The starting design was a 126-residue nanobody (VHH) directed at large ribosomal subunit protein uL23 from Candidatus Micrarchaeota. All structures and effects on binding below were computed, and none has been tested experimentally.

Target sequence: MSILMYPIGTEKAITEISKDNMITYVVDLDSTKYEIKKEFEKQFNVKVDKVRVINTPKNKKHAFIKLKKEFNASDVAMKLKLV

Starting nanobody: QVQLVESGGGLVQPGGSLRLSCAASGSIGTLVMSGWYRQAPGKQRELVAHIFSDGSTIYADSVKGRFTISRDNAKNTVYLQMNSLKPEDTAVYYCNELRRYRSPDGGGSYVFYNSWGQGTQVTVSS

Numbering runs sequentially along each chain, without an antibody numbering scheme. The nanobody's CDR1 lay against target Leu80 and Lys81, CDR2 against Gln43, Phe44 and Lys79, and CDR3 against Met5 to Pro7, Lys81 and Leu82. Framework residues reached target Met1, Ser2, Lys42 and Gln43. Each mutant was built from and compared with the reference, meaning the best design so far. Substituted residues always belong to the binder.

## Mutant 1

With threonine in place of Phe52 and isoleucine in place of Asn114, predicted binding went down sharply. Phe52 in CDR2 had packed against target Phe44 and Lys79, while Asn114 in CDR3 had hydrogen-bonded to the target's Met5 backbone. No reliable pose emerged, but threonine offers less packing surface and isoleucine's side chain cannot hydrogen-bond.

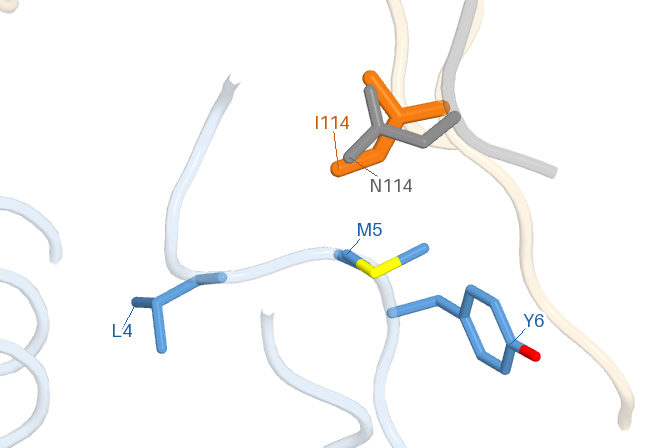
Isoleucine in place of Asn114, overlaid on the reference pose near target Leu4, Met5 and Tyr6, with the old side chain gray, the new orange and target residues blue. Throughout, dashed lines are the polar contacts of just the one model drawn; some don't hold up in repeat predictions, and the text doesn't count them.

## Mutant 2

This mutant carried tryptophan in place of Phe52, tyrosine in place of Asp54 and asparagine in place of Ser56. It was predicted to be much the weaker binder and could not be placed confidently. All three CDR2 residues had met target Lys79, through packing, a salt bridge and a hydrogen bond respectively. Added bulk and lost negative charge may have spoiled that arrangement.

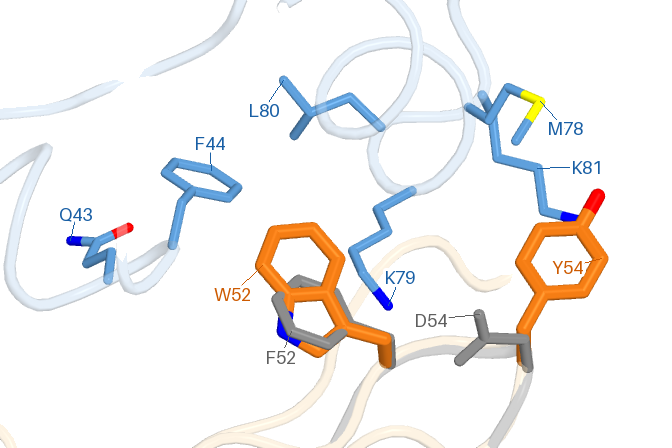
Tryptophan in place of Phe52 and tyrosine in place of Asp54, overlaid on the reference pose near target Phe44 and Lys79.

## Mutant 3

Tryptophan in place of Ile58, with leucine in place of Phe112, was likely a major setback. The binder shifted pose. In CDR2, position 58 left target Phe44 and only grazed Asn72. In CDR3, Leu112 kept target Pro7 but traded Leu82 for Gly9 and Ile14. Either size change could have unsettled the fit.

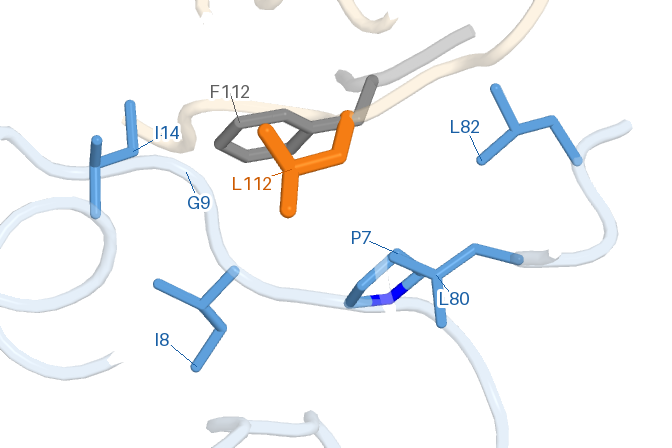
Leucine in place of Phe112 near target Pro7, Gly9, Ile14 and Leu82, with the old binder overlaid on the new pose.

## Mutant 4

Once serine, proline and asparagine were introduced in place of Gly106, Gly107 and Gly108 respectively, the modeled interaction strengthened. None of these CDR3 glycines had held a steady contact, and neither did Ser106 or Pro107, but Asn108 packed against target Glu11. Binder Ser109 gained a hydrogen bond to the Glu11 backbone, while Tyr110 bonded backbone to backbone with target Gly9 and packed on Ile14. Replacing flexible glycines may have steadied the loop. This mutant became the reference.

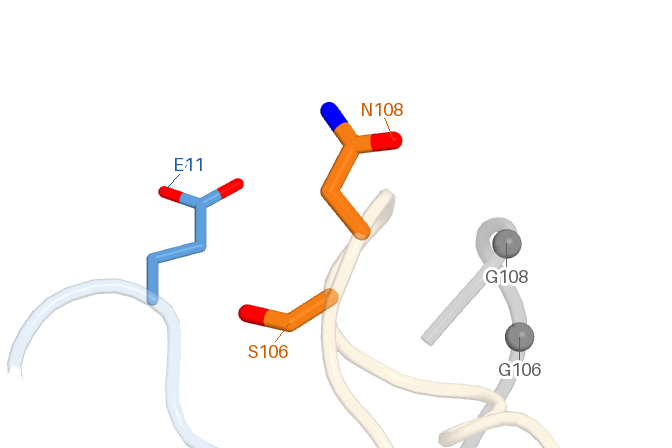
Asparagine in place of Gly108 and serine in place of Gly106, with target Glu11 and the old binder overlaid on the new pose.

## Mutant 5

Carrying phenylalanine in place of Gly29, threonine in place of Ile58 and glycine in place of Ser109, the binder was predicted to bind worse than the reference. Position 29 in CDR1 stayed free of steady contacts. Ile58 had by now rested on target Gln43, and Thr58 added a hydrogen bond to its backbone, but framework Tyr37 and Leu47 lost hold of that residue. Gly109 gave up the bond to target Glu11. These losses apparently outweighed the gain.

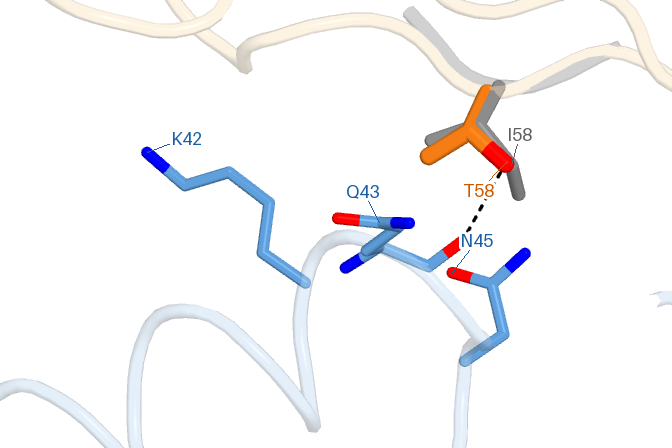
Threonine in place of Ile58 near target Lys42, Gln43 and Asn45.

## Mutant 6

For the mutant with asparagine in place of Phe52 and leucine in place of Phe112, predicted binding strength shrank greatly, and the pose was uncertain. The rings had covered target Phe44 and Lys79, and Tyr6, Pro7 and Leu82, respectively. Smaller side chains probably left these largely nonpolar surfaces poorly filled.

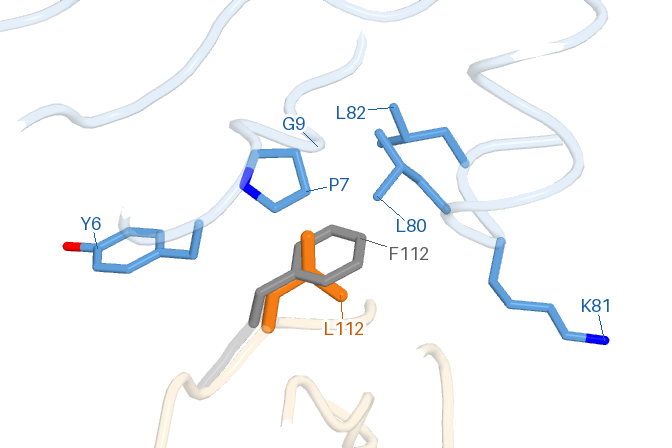
Leucine in place of Phe112, overlaid on the reference pose near target Tyr6, Pro7 and Leu82.

## Mutant 7

With leucine in place of Val32, tryptophan in place of Phe52 and leucine in place of Tyr110, computed binding fell steeply. Leu32 in CDR1 still packed on target Leu80 and Lys81, and Trp52 added Leu80 to its partners. Leu110 kept its backbone bond but moved from target Ile14 to Leu82, and binder Ser109 lost its bond to Glu11. A loosened CDR3 may have contributed, though the contacts hardly explained so large a drop.

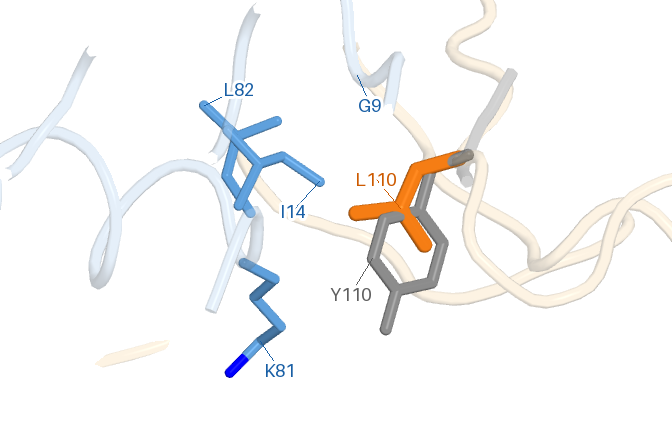
Leucine in place of Tyr110 near target Gly9, Ile14 and Leu82.

## Mutant 8

This mutant had alanine in place of Val32, methionine in place of Asp54 and glycine in place of Leu98. It was expected to be a far weaker binder and had no dependable pose. The substitutions removed the charge paired with target Lys79 and presumably thinned the packing on Leu80 and Lys81 (from Val32) and on Tyr6 and Pro7 (from Leu98 in CDR3).

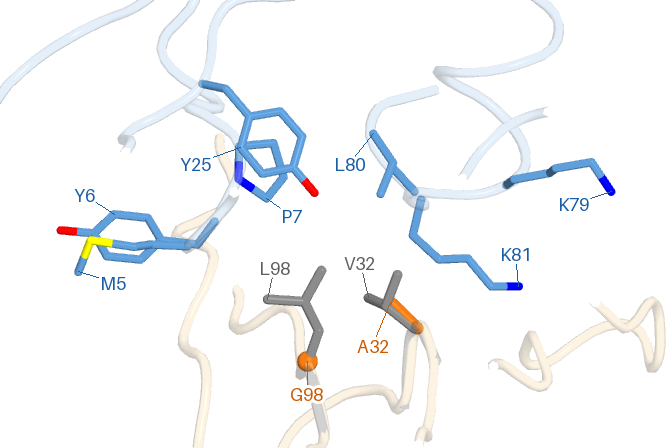
Alanine in place of Val32 and glycine in place of Leu98, overlaid on the reference pose near target Tyr6, Pro7, Leu80 and Lys81.

## Mutant 9

Methionine in place of Val32, tyrosine in place of Asp54 and threonine in place of Ile58 were likely a severe setback. The complex could not be modeled with confidence. The old residues had met target Leu80 and Lys81, Lys79, and Gln43 respectively. Losing the Lys79 salt bridge was again a plausible cause, though not an isolated one.

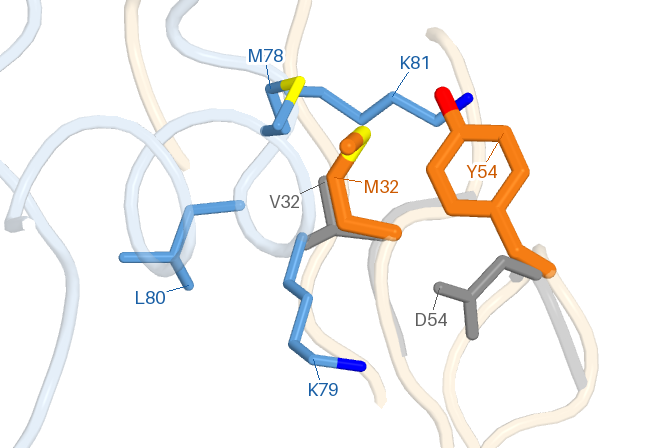
Methionine in place of Val32 and tyrosine in place of Asp54, overlaid on the reference pose near target Lys79, Leu80 and Lys81.

## Mutant 10

Once phenylalanine went in place of both Val32 and Leu98, and lysine in place of Arg100, the predicted interaction weakened greatly, leaving no clear pose. The rings may have crowded surfaces where smaller side chains had fitted, around target Leu80 and Tyr6. Lysine kept the charge of CDR3's Arg100, but the fate of its hydrogen bond to the target's Lys81 backbone was unknown.

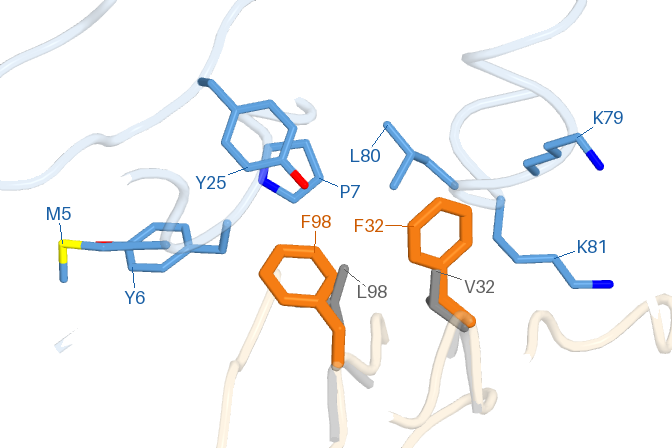
Phenylalanine in place of Val32 and Leu98, overlaid on the reference pose near target Tyr6, Pro7, Leu80 and Lys81.

## Mutant 11

Carrying lysine in place of Leu31, isoleucine in place of Val32 and glutamine in place of Ser109, the binder was modeled as binding worse. Lys31 lost leucine's faint contact with target Lys81, while Ile32 preserved valine's packing. Gln109 lay on target Thr10 instead of bonding to Glu11. Binder Tyr110 also left Ile14, and Ile58 left Gln43. The longer glutamine may have displaced CDR3.

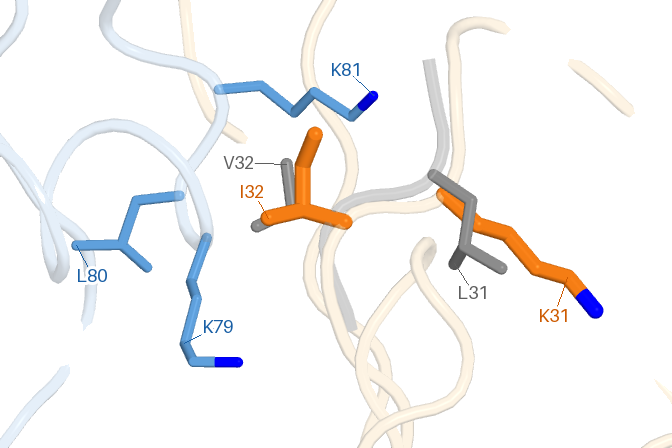
Isoleucine in place of Val32 and lysine in place of Leu31 near target Leu80 and Lys81.

## Mutant 12

With arginine in place of Met33 and tyrosine in place of Asn108, expected binding strength shrank markedly, and no pose was trustworthy. Met33 in CDR1 had brushed target Tyr25 and Leu80, possibly poor surroundings for a charge. Tyrosine may also have been too bulky where Asn108 had met target Glu11.

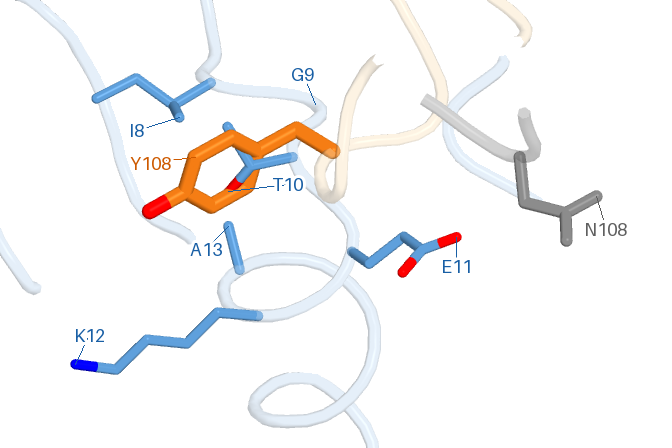
Tyrosine in place of Asn108, overlaid on the reference pose near target Thr10, Glu11 and Lys12.

## Mutant 13

With isoleucine in place of Thr30, phenylalanine in place of Leu31 and proline in place of Val32, predicted binding stayed about level, and the reference was kept. Ile30 still packed on target Lys81, and the compact Pro32 on Leu80 and Lys81. Phe31 made no steady contact, while binder Met33 gained packing on target Phe44. CDR1 seemed tolerant of this nonpolar combination.

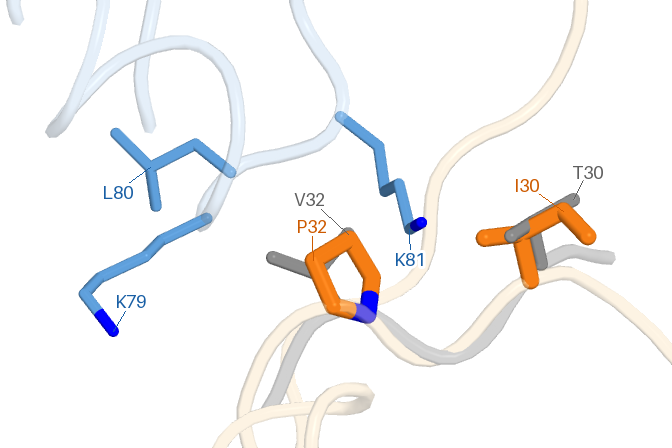
Proline in place of Val32 and isoleucine in place of Thr30 near target Leu80 and Lys81.

## Mutant 14

The mutant with alanine in place of Ser56 and asparagine in place of Arg100 was predicted to be about as strong as the reference, which stood. Ala56 lost the hydrogen bond to target Lys79. Asn100 gave up arginine's packing but bonded to the backbone of both Leu80 and Lys81, and binder Tyr110 gained contact with target Leu82. Gains and losses may have balanced.

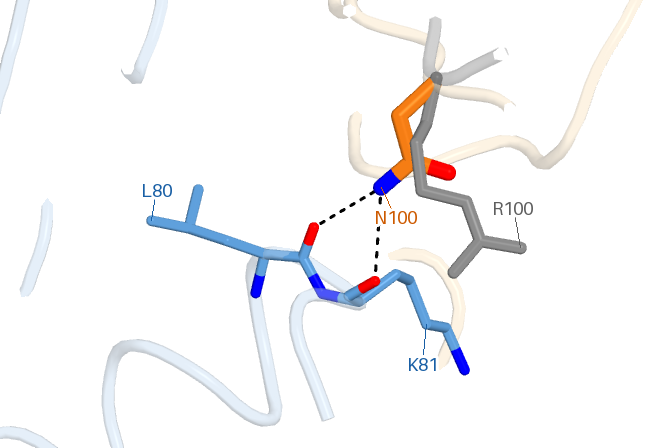
Asparagine in place of Arg100 near target Leu80 and Lys81.

## Mutant 15

Phenylalanine in place of Gly29, with glycine in place of Tyr101, was likely an improvement. Neither position, in CDR1 and CDR3 respectively, touched the target steadily before or after, and binder Ile58 lost its packing on Gln43, so the contacts did not explain the gain. Phe29 had also appeared in the weaker mutant 5 and could not be credited alone. This mutant became the reference.

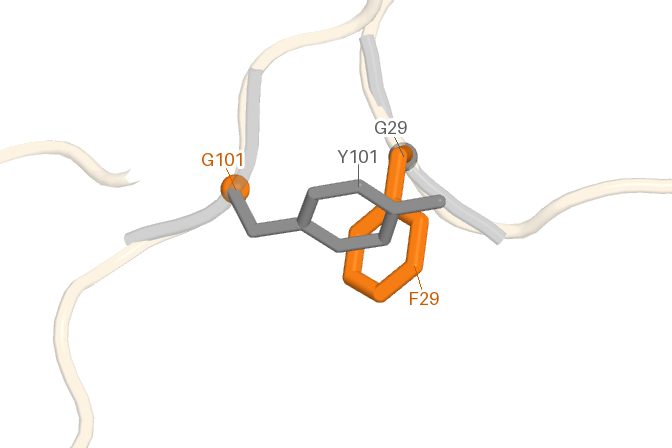
Phenylalanine in place of Gly29 and glycine in place of Tyr101, with no target residue near enough to draw.

## Mutant 16

Once leucine was put in place of Val32, glycine in place of Ser109 and glutamate in place of Tyr110, the computed interaction weakened drastically, with no convincing pose. Val32 had packed on target Leu80 and Lys81, and the CDR3 pair had held Gly9, Glu11 and Ile14. Glycine may have loosened the loop, and glutamate would be a poor partner for nonpolar Ile14.

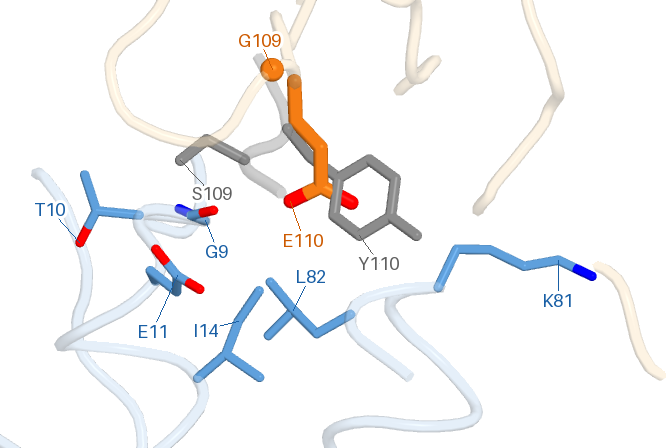
Glutamate in place of Tyr110 and glycine in place of Ser109, overlaid on the reference pose near target Gly9, Glu11 and Ile14.

## Mutant 17

Carrying phenylalanine in place of Leu31 and threonine in place of Arg100, the binder was predicted to bind much like the reference, which was retained. Phe31 skimmed target Lys81 as leucine had. Thr100 kept the packing on Lys81 without the backbone hydrogen bond, suggesting that this bond was dispensable.

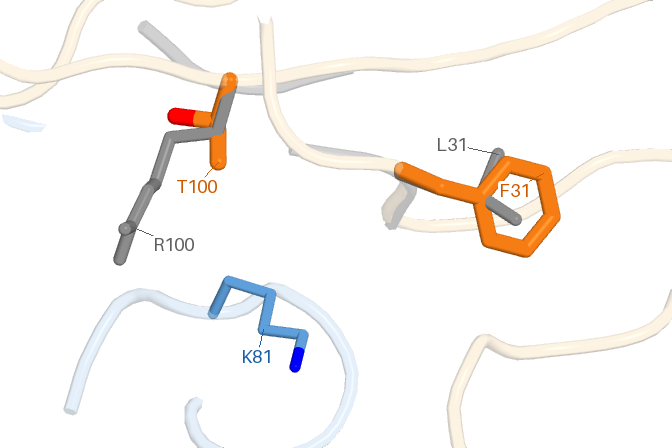
Threonine in place of Arg100 and phenylalanine in place of Leu31 near target Lys81.

## Final design and target preferences

Mutant 15 was the best design, carrying Phe29, Gly101, Ser106, Pro107 and Asn108. It was predicted to bind far better than the start, with moderate confidence in the interface.

Final nanobody: QVQLVESGGGLVQPGGSLRLSCAASGSIFTLVMSGWYRQAPGKQRELVAHIFSDGSTIYADSVKGRFTISRDNAKNTVYLQMNSLKPEDTAVYYCNELRRGRSPDSPNSYVFYNSWGQGTQVTVSS

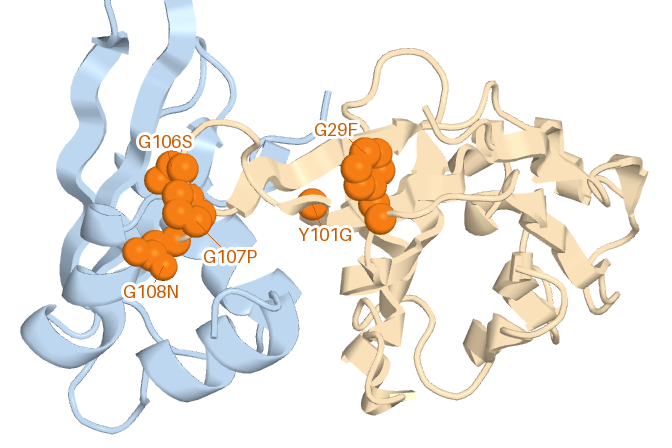
The final complex, with the target pale blue, the binder pale orange and side chains differing from the start as orange spheres.

Because substitutions came in groups, preferences at single positions remained inferences. The predictions favored binder Phe52 against target Phe44, acidic Asp54 beside Lys79, and Leu98 and aromatic Phe112 over Tyr6 and Pro7. They favored a CDR3 tip without the glycine run, with small polar Asn108 and Ser109 at target Glu11 and Tyr110 along Gly9 and Ile14. A compact valine or proline at binder position 32 suited target Leu80 and Lys81. Binder Tyr37, Leu47 and His50 held target Gln43, and Asn114 bonded to the Met5 backbone.

Binder positions 30, 31, 56 and 100 accepted some change. The models argued against losing the charge at 54, resizing the side chains at 52, 98 or 112, adding bulk at 32, or disturbing Ser109 and Tyr110.